# Designing a minibinder against a Candidatus Stahlbacteria redoxin

A binding site built largely from loops poses a mixed chemical problem: a partner must cover nonpolar side chains while accommodating exposed backbone and nearby charges. On this redoxin from unclassified Candidatus Stahlbacteria, all three lay close together. Every structure described here was computed, and so was every verdict on whether a change strengthened, weakened or preserved binding; nothing was measured.

Target sequence, possibly one domain of the protein: MLFKTIRGYMWRMVIPVFLLLACSNSKEKPKEKGEIKKKSTFIEVADFTLSTLDGDTMALSDFKGKVIILDFWATWCAPCRVEIPGFVELQREYGEMDLQILGVSLDGGRKEGIVEFCERYYVNYPILMDNGEVARKFGVTAIPTTYIIDRDGNFVKKYVGARGKEVFKSDIEELLR

Starting binder, 63 residues: DDDDDVFYRLIYAYNYLSKRLDEATENGDDEEVEEIRELLEIIEELMADFNEYRARRRRRRRQ

Computed backbone of the complex, before any changes:
Amino acid sequence: MLFKTIRGYMWRMVIPVFLLLACSNSKEKPKEKGEIKKKSTFIEVADFTLSTLDGDTMALSDFKGKVIILDFWATWCAPCRVEIPGFVELQREYGEMDLQILGVSLDGGRKEGIVEFCERYYVNYPILMDNGEVARKFGVTAIPTTYIIDRDGNFVKKYVGARGKEVFKSDIEELLR
Amino acid sequence: DDDDDVFYRLIYAYNYLSKRLDEATENGDDEEVEEIRELLEIIEELMADFNEYRARRRRRRRQ
């Protein structure tokens, strides 16, 4: 049928290139929320409330008092999957010392795939499902994107792209002091 | 940024089709379920390709 032709070649290569070329001459002002370029000021991270895989809800502010690693990811994102074992280890090692990792999944409402993934990878921290708005509010334009948030709820660092466990470990040990 | 808009539009389409998949499953429309699953696979590939493109562009800017 038509789906096979569209699925194969055109979608993978042509459409993304066309969108980029058509917009290359735009007047872009990246002034948005895309990246937070910060100095030494205290910037409180915006709050949000999202549903968990179990149907409960959690707000980011529920975890004030803890150092937070907030990870935007998806099951279809290979570099995101590479990071997750390191997060599992960090949560196990530092969870009793007020570290809380939270994963915000961009997999839409496809809970079964997320649950299967979390079981396979032994994910031991809450997974929240983005509602189409929180990733945009945080300026997430590629994944993985990881925010480090201190005990007072203030922004500390943003990482775009996968990082080794030791990068996060260094950050959280400094903030847990 | 127009590239940022592409990322968000792909996520929106993915979320929309995910909701439609739930509806089709509840209705027992097996043919529609299969069609939506194929579309979701296509969008997943597009999101992954676009995500990789953004990473390459970011590395170039560091130079």

The binder met the target with two helices. Helix 1 lay against the target's loops at L106–R110 and V140–A142, and helix 2 reached target W76, I143 and V160. Substitutions always refer to the binder, and each design was made from, and compared with, the best design so far.

## Aromatic positions on the two helices

The first design combined F7V and Y14F and ranked far worse than the start. In helix 1, F7 had rested against target L106, V140, T141 and A142, and Y14 against target D107 and R110. The variant yielded no reliable pose. Valine offers much less surface than a ring, and phenylalanine lacks tyrosine's hydroxyl, but this design could not separate the two effects.

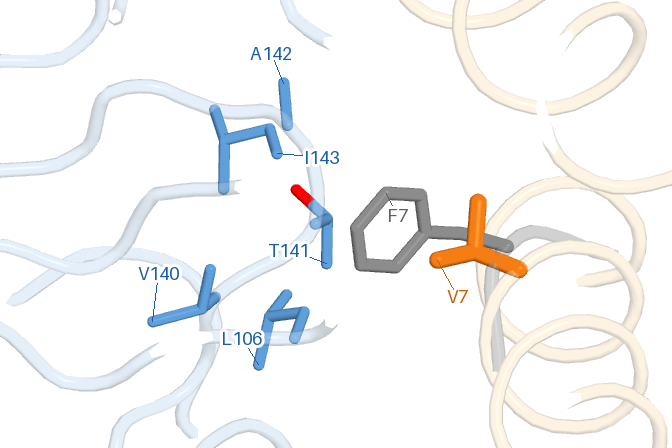
F7V overlaid on the earlier pose near target L106 and V140–I143, with the old side chain gray, the new one orange and target residues blue. Each close-up shows one of several predicted models, with close polar atoms joined by dashes; a bond that most other predictions lack is treated as absent in the text.

Y14T alone underperformed in silico and could not be placed with confidence. Short, branched threonine may have failed to replace tyrosine's contact with target D107 and R110, and it is also a relatively poor helix former.

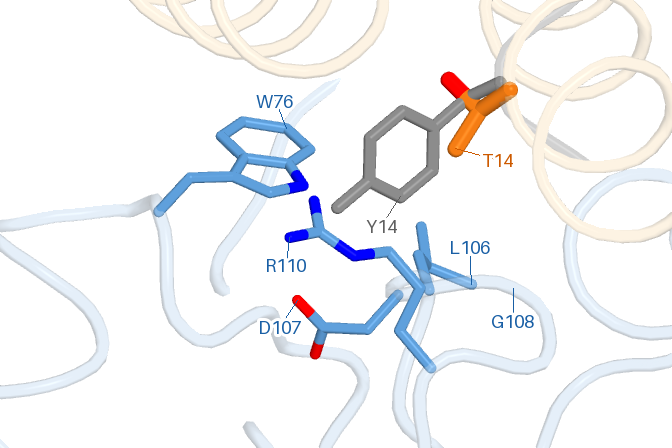
Y14T overlaid on the earlier pose, with target W76, D107 and R110.

With Y53V, in helix 2, the design ranked worse and its pose was uncertain. Y53 had made no consistent contact with the target, so the contacts did not explain the result.

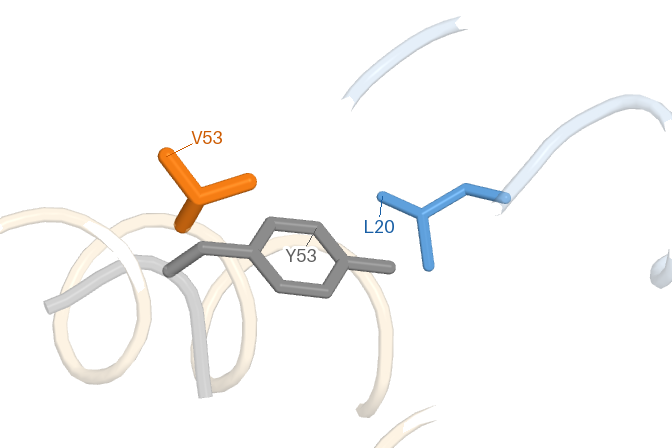
Y53V overlaid on the earlier pose, with target L20.

F7L was predicted to impair binding severely, and no dependable complex emerged. Leucine kept the position hydrophobic, so the result suggested that the patch formed by target L106 and V140–A142 needed the breadth or flatness of an aromatic ring.

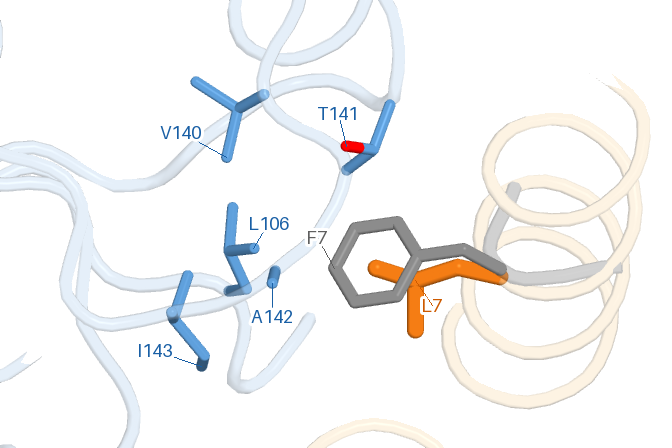
F7L overlaid on the earlier pose, with target L106 and V140–I143.

F7W far outperformed the start in silico and became the best design so far. In a shifted pose, tryptophan kept the contacts with target T141 and A142, left L106, and reached W76 and I143. It also hydrogen-bonded to the backbone of target V140, which phenylalanine's side chain cannot do, while binder I11 and N15 gained contact with target G132. The larger ring and its NH group plausibly suited this mixture of nonpolar surface and exposed backbone.

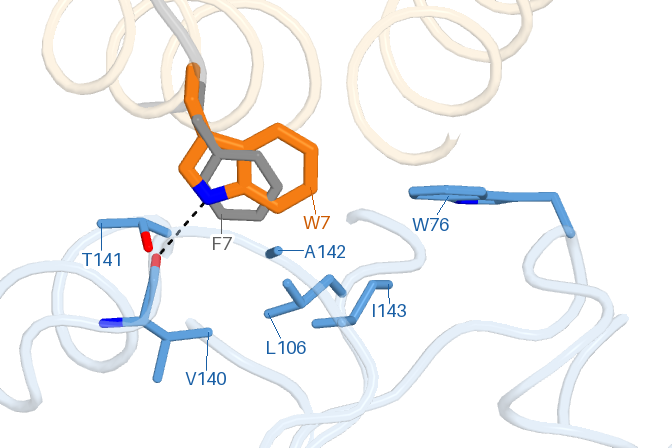
F7W with the old binder overlaid on the new pose, beside target W76, L106 and V140–I143.

## Polar contacts with the target's loops

E44L ranked far worse than the W7 design and left the pose unresolved. In helix 2, E44 had lain against target W76 and formed a salt bridge with R110, despite the nearby negative charge of D107. Leucine can cover a tryptophan but cannot pair with an arginine, so the lost salt bridge was a likely cause.

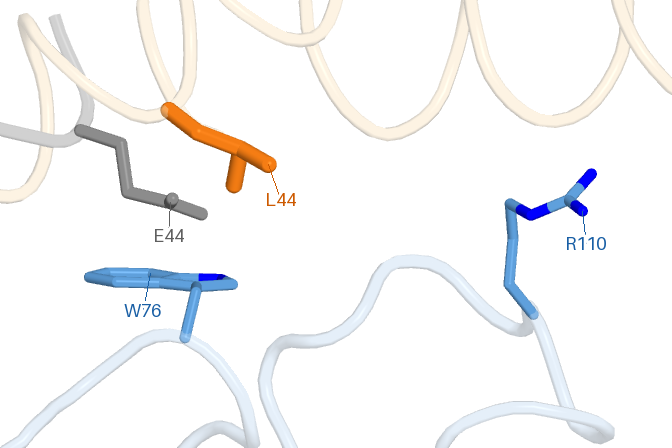
E44L beside target W76 and R110.

The modelled interface improved with N15R and A55L together, and both were carried forward alongside W7. In helix 1, N15 had touched target N131 and G132 and hydrogen-bonded to the G132 backbone. The longer arginine, well suited to reaching backbone carbonyls, added contact with G108 and bonded to the N131 backbone instead. In helix 2, A55 had made no lasting contact, whereas leucine met the nonpolar target residues A142 and V160. The pose also shifted, bringing binder S18 against target R110. Either substitution, or both, could have produced the gain.

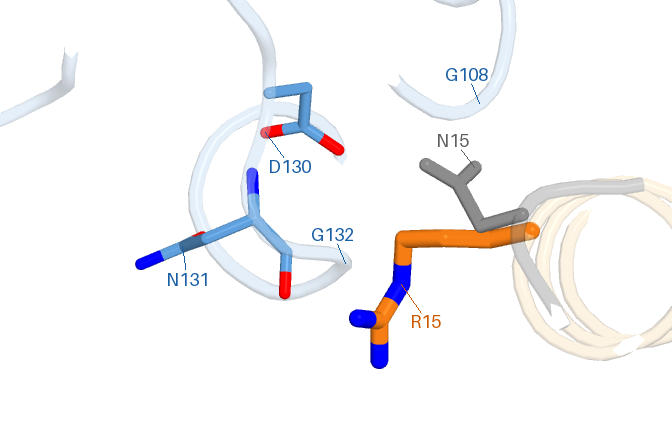
N15R beside target G108 and D130–G132.

When R15E was paired with E44L, the modelled interface deteriorated sharply. E15 still touched target G108 and N131 but lost G132 and the backbone hydrogen bond, consistent with a carboxylate being unable to donate one. L44 remained against target W76, without the salt bridge to R110, and the pose moved. Because E44L had already been costly alone, the effect of reversing the charge at position 15 remained unclear.

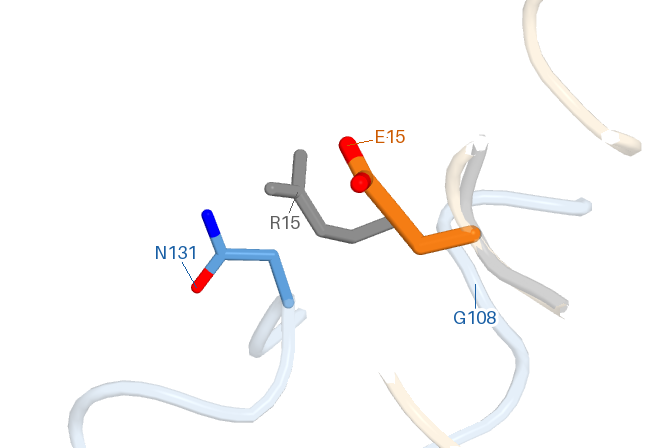
R15E with the old binder overlaid on the new pose, beside target G108 and N131.

A48G with N51L, both in helix 2, ranked far worse and gave no trustworthy pose. A48 had touched target W76, while N51 had rested on I143 and hydrogen-bonded to its backbone. Glycine removes a methyl group and tends to loosen helices, and leucine's side chain cannot make that bond. Either loss might have mattered.

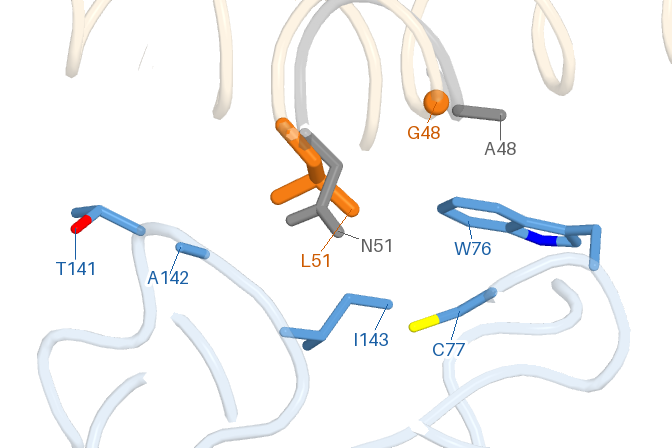
N51L and A48G beside target W76, C77 and T141–I143.

## Around target T141 and R110

W7F combined with R54M was predicted to improve binding, and this became the best design so far, retaining R15 and L55. The restored phenylalanine lay against target V140, T141 and A142, giving up tryptophan's hydrogen bond and its contacts with W76 and I143. In helix 2, M54 stayed against target T141 but lost the backbone hydrogen bond made by R54. As the pose shifted, binder I11 and N51 gained contact with target W76, and binder L46 with target M10. This repacking may have outweighed the lost bonds, although neither substitution could be credited individually.

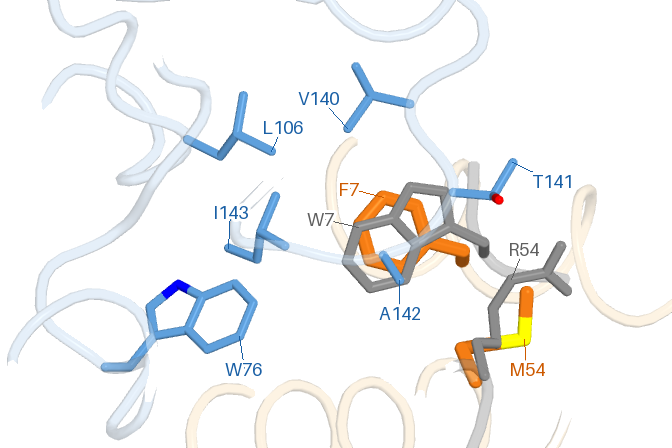
W7F and R54M beside target W76, L106 and V140–I143.

S18N, in helix 1, ranked about the same and was not kept. Asparagine lay against target R110 just as serine had, suggesting that either small polar residue fitted there. Elsewhere, binder F7 gained target L106, while binder E44 lost W76 and L46 lost M10.

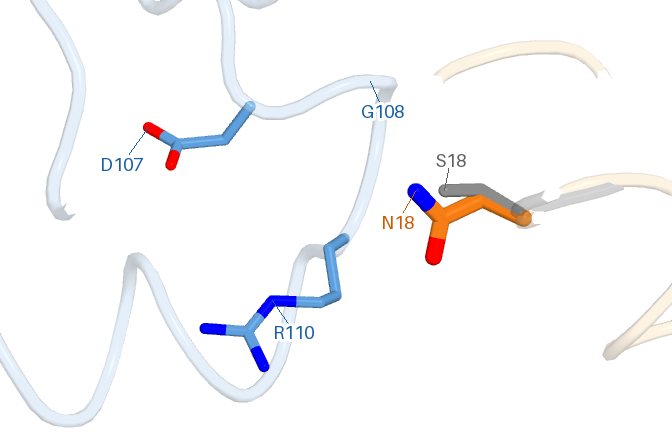
S18N beside target D107, G108 and R110.

The design carrying A13P and L55S underperformed in silico by a wide margin. Position 13 had no regular target contact before or after, but proline could have distorted helix 1. Small, polar S55 only grazed target A142 and no longer reached V160. The pose shifted, and binder F7 lost target V140 while Y14 lost R110. Both helix distortion and reduced nonpolar contact were plausible explanations.

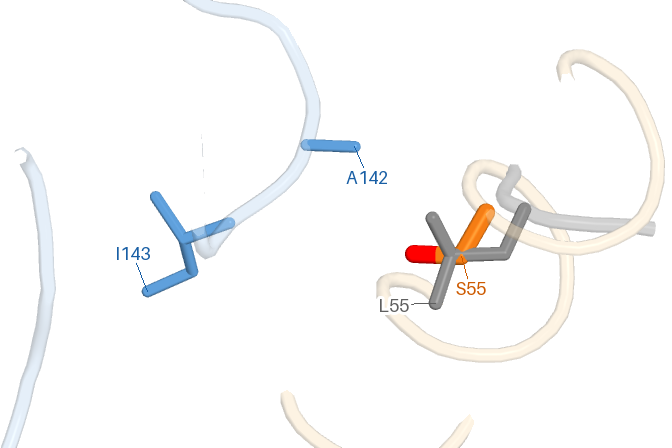
L55S with the old binder overlaid on the new pose, beside target A142 and I143.

F7W together with Y12D left the ranking essentially unchanged, and neither was adopted. Tryptophan again reached target W76 and I143 and hydrogen-bonded to the V140 backbone. In helix 1, position 12 traded tyrosine's contact with target L21 for a salt bridge between aspartate and target R136. The gains and losses may have cancelled, or each may have been small in this background.

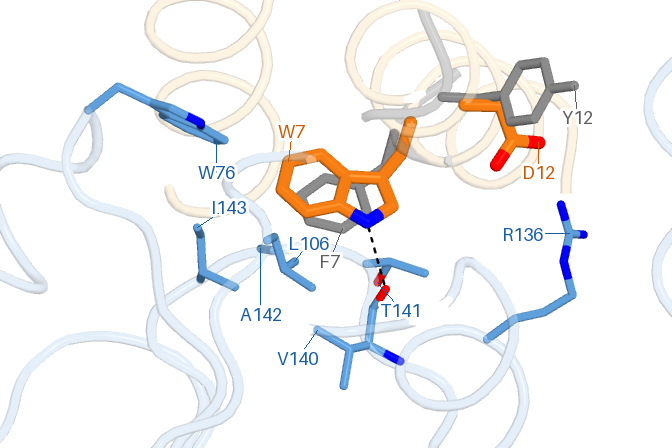
F7W and Y12D beside target W76, R136 and V140–I143.

## The flanks of the interface

D22S made no appreciable difference to predicted binding, so D22 stayed. Neither residue at this helix 1 position held a contact with the target, consistent with its charge mattering little. Binder L46 lost its contact with target M10 without evident cost.

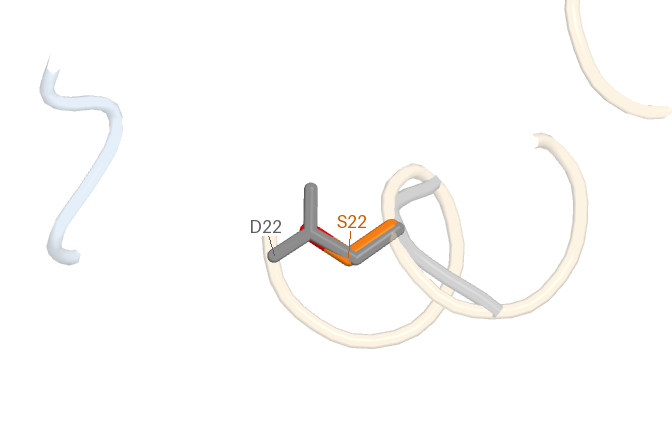
D22S with the old binder overlaid on the new pose, and no target residue near enough to be drawn.

With I11M and L55W, the modelled interface deteriorated greatly. In helix 1, I11 had bridged target W76 and L106, but methionine touched only L106. W55 kept target V160 and reached G161 while losing A142, and binder E44 also lost target W76. Reduced coverage of W76 or excess bulk at position 55 could have been responsible.

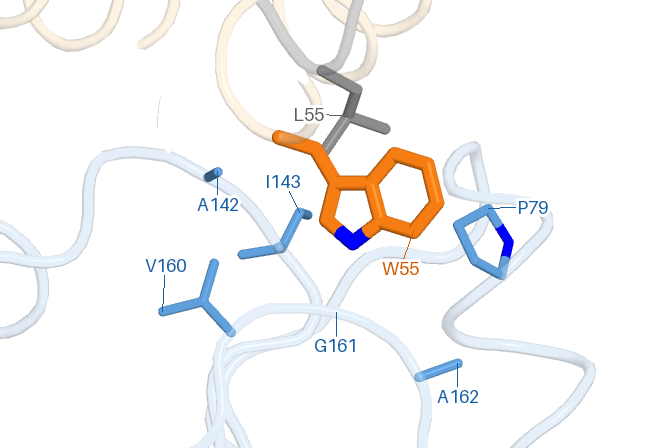
L55W beside target P79, A142, I143 and V160–A162.

Y14N ranked level with the best design so far and was not retained. Tyrosine had lain against target D107 and R110 and hydrogen-bonded to R110. Asparagine bonded to the D107 backbone instead, and binder S18 gained a bond to the target G108 backbone, although binder I11 lost W76. These polar contacts may have compensated for the missing ring. Threonine had underperformed here, but in a different background.

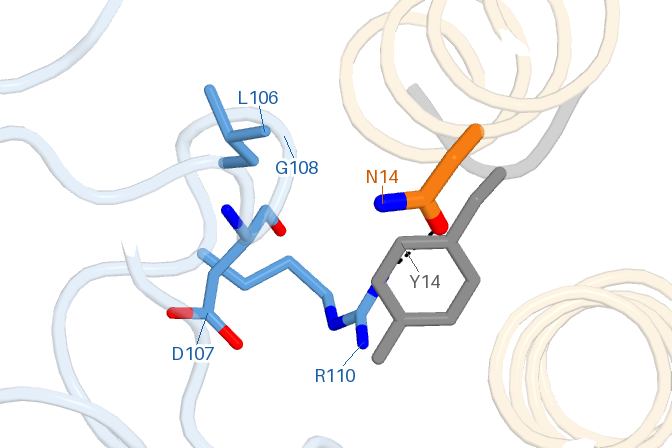
Y14N beside target L106–G108 and R110.

## The complete interface

The best design overall was the one produced by W7F and R54M. With position 7 back to phenylalanine, it differed from the start by N15R, R54M and A55L. It ranked far better than the start, and its interface was predicted with confidence.

Final sequence: DDDDDVFYRLIYAYRYLSKRLDEATENGDDEEVEEIRELLEIIEELMADFNEYMLRRRRRRRQ

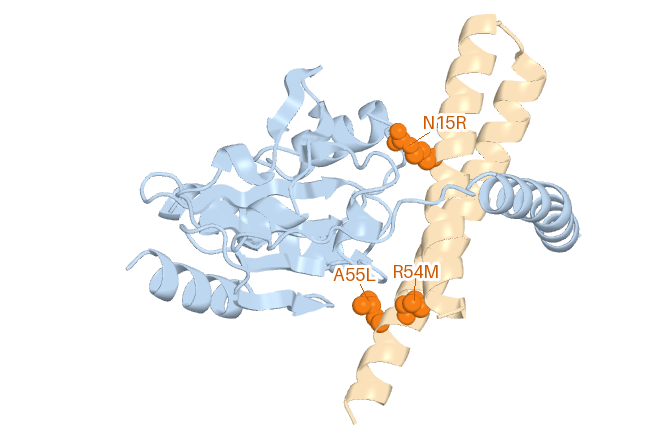
The final complex, with the target pale blue, the binder pale orange and side chains differing from the start shown as orange spheres.

The predictions favored an aromatic residue, phenylalanine or tryptophan, at binder position 7 against target T141 and A142, and glutamate at position 44 to pair with target R110. Single substitutions supported both preferences. Position 14 accepted tyrosine or asparagine, each hydrogen-bonding to the target's D107–R110 loop.

Evidence from paired substitutions was less direct. It favored arginine at binder position 15 beside the backbone around target N131, methionine at 54 against T141, and a medium-sized nonpolar residue at 55 spanning A142 and V160. It also supported keeping I11 between target W76 and L106, and N51 bonded to the I143 backbone. Binder positions 18 and 22 tolerated the small polar replacements tried.

The predictions argued against leucine at 7 or 44, threonine at 14 and valine at 53. With less certainty, they disfavored valine at 7, methionine at 11, glutamate at 15, leucine at 51, serine or tryptophan at 55, and proline or glycine within the helices.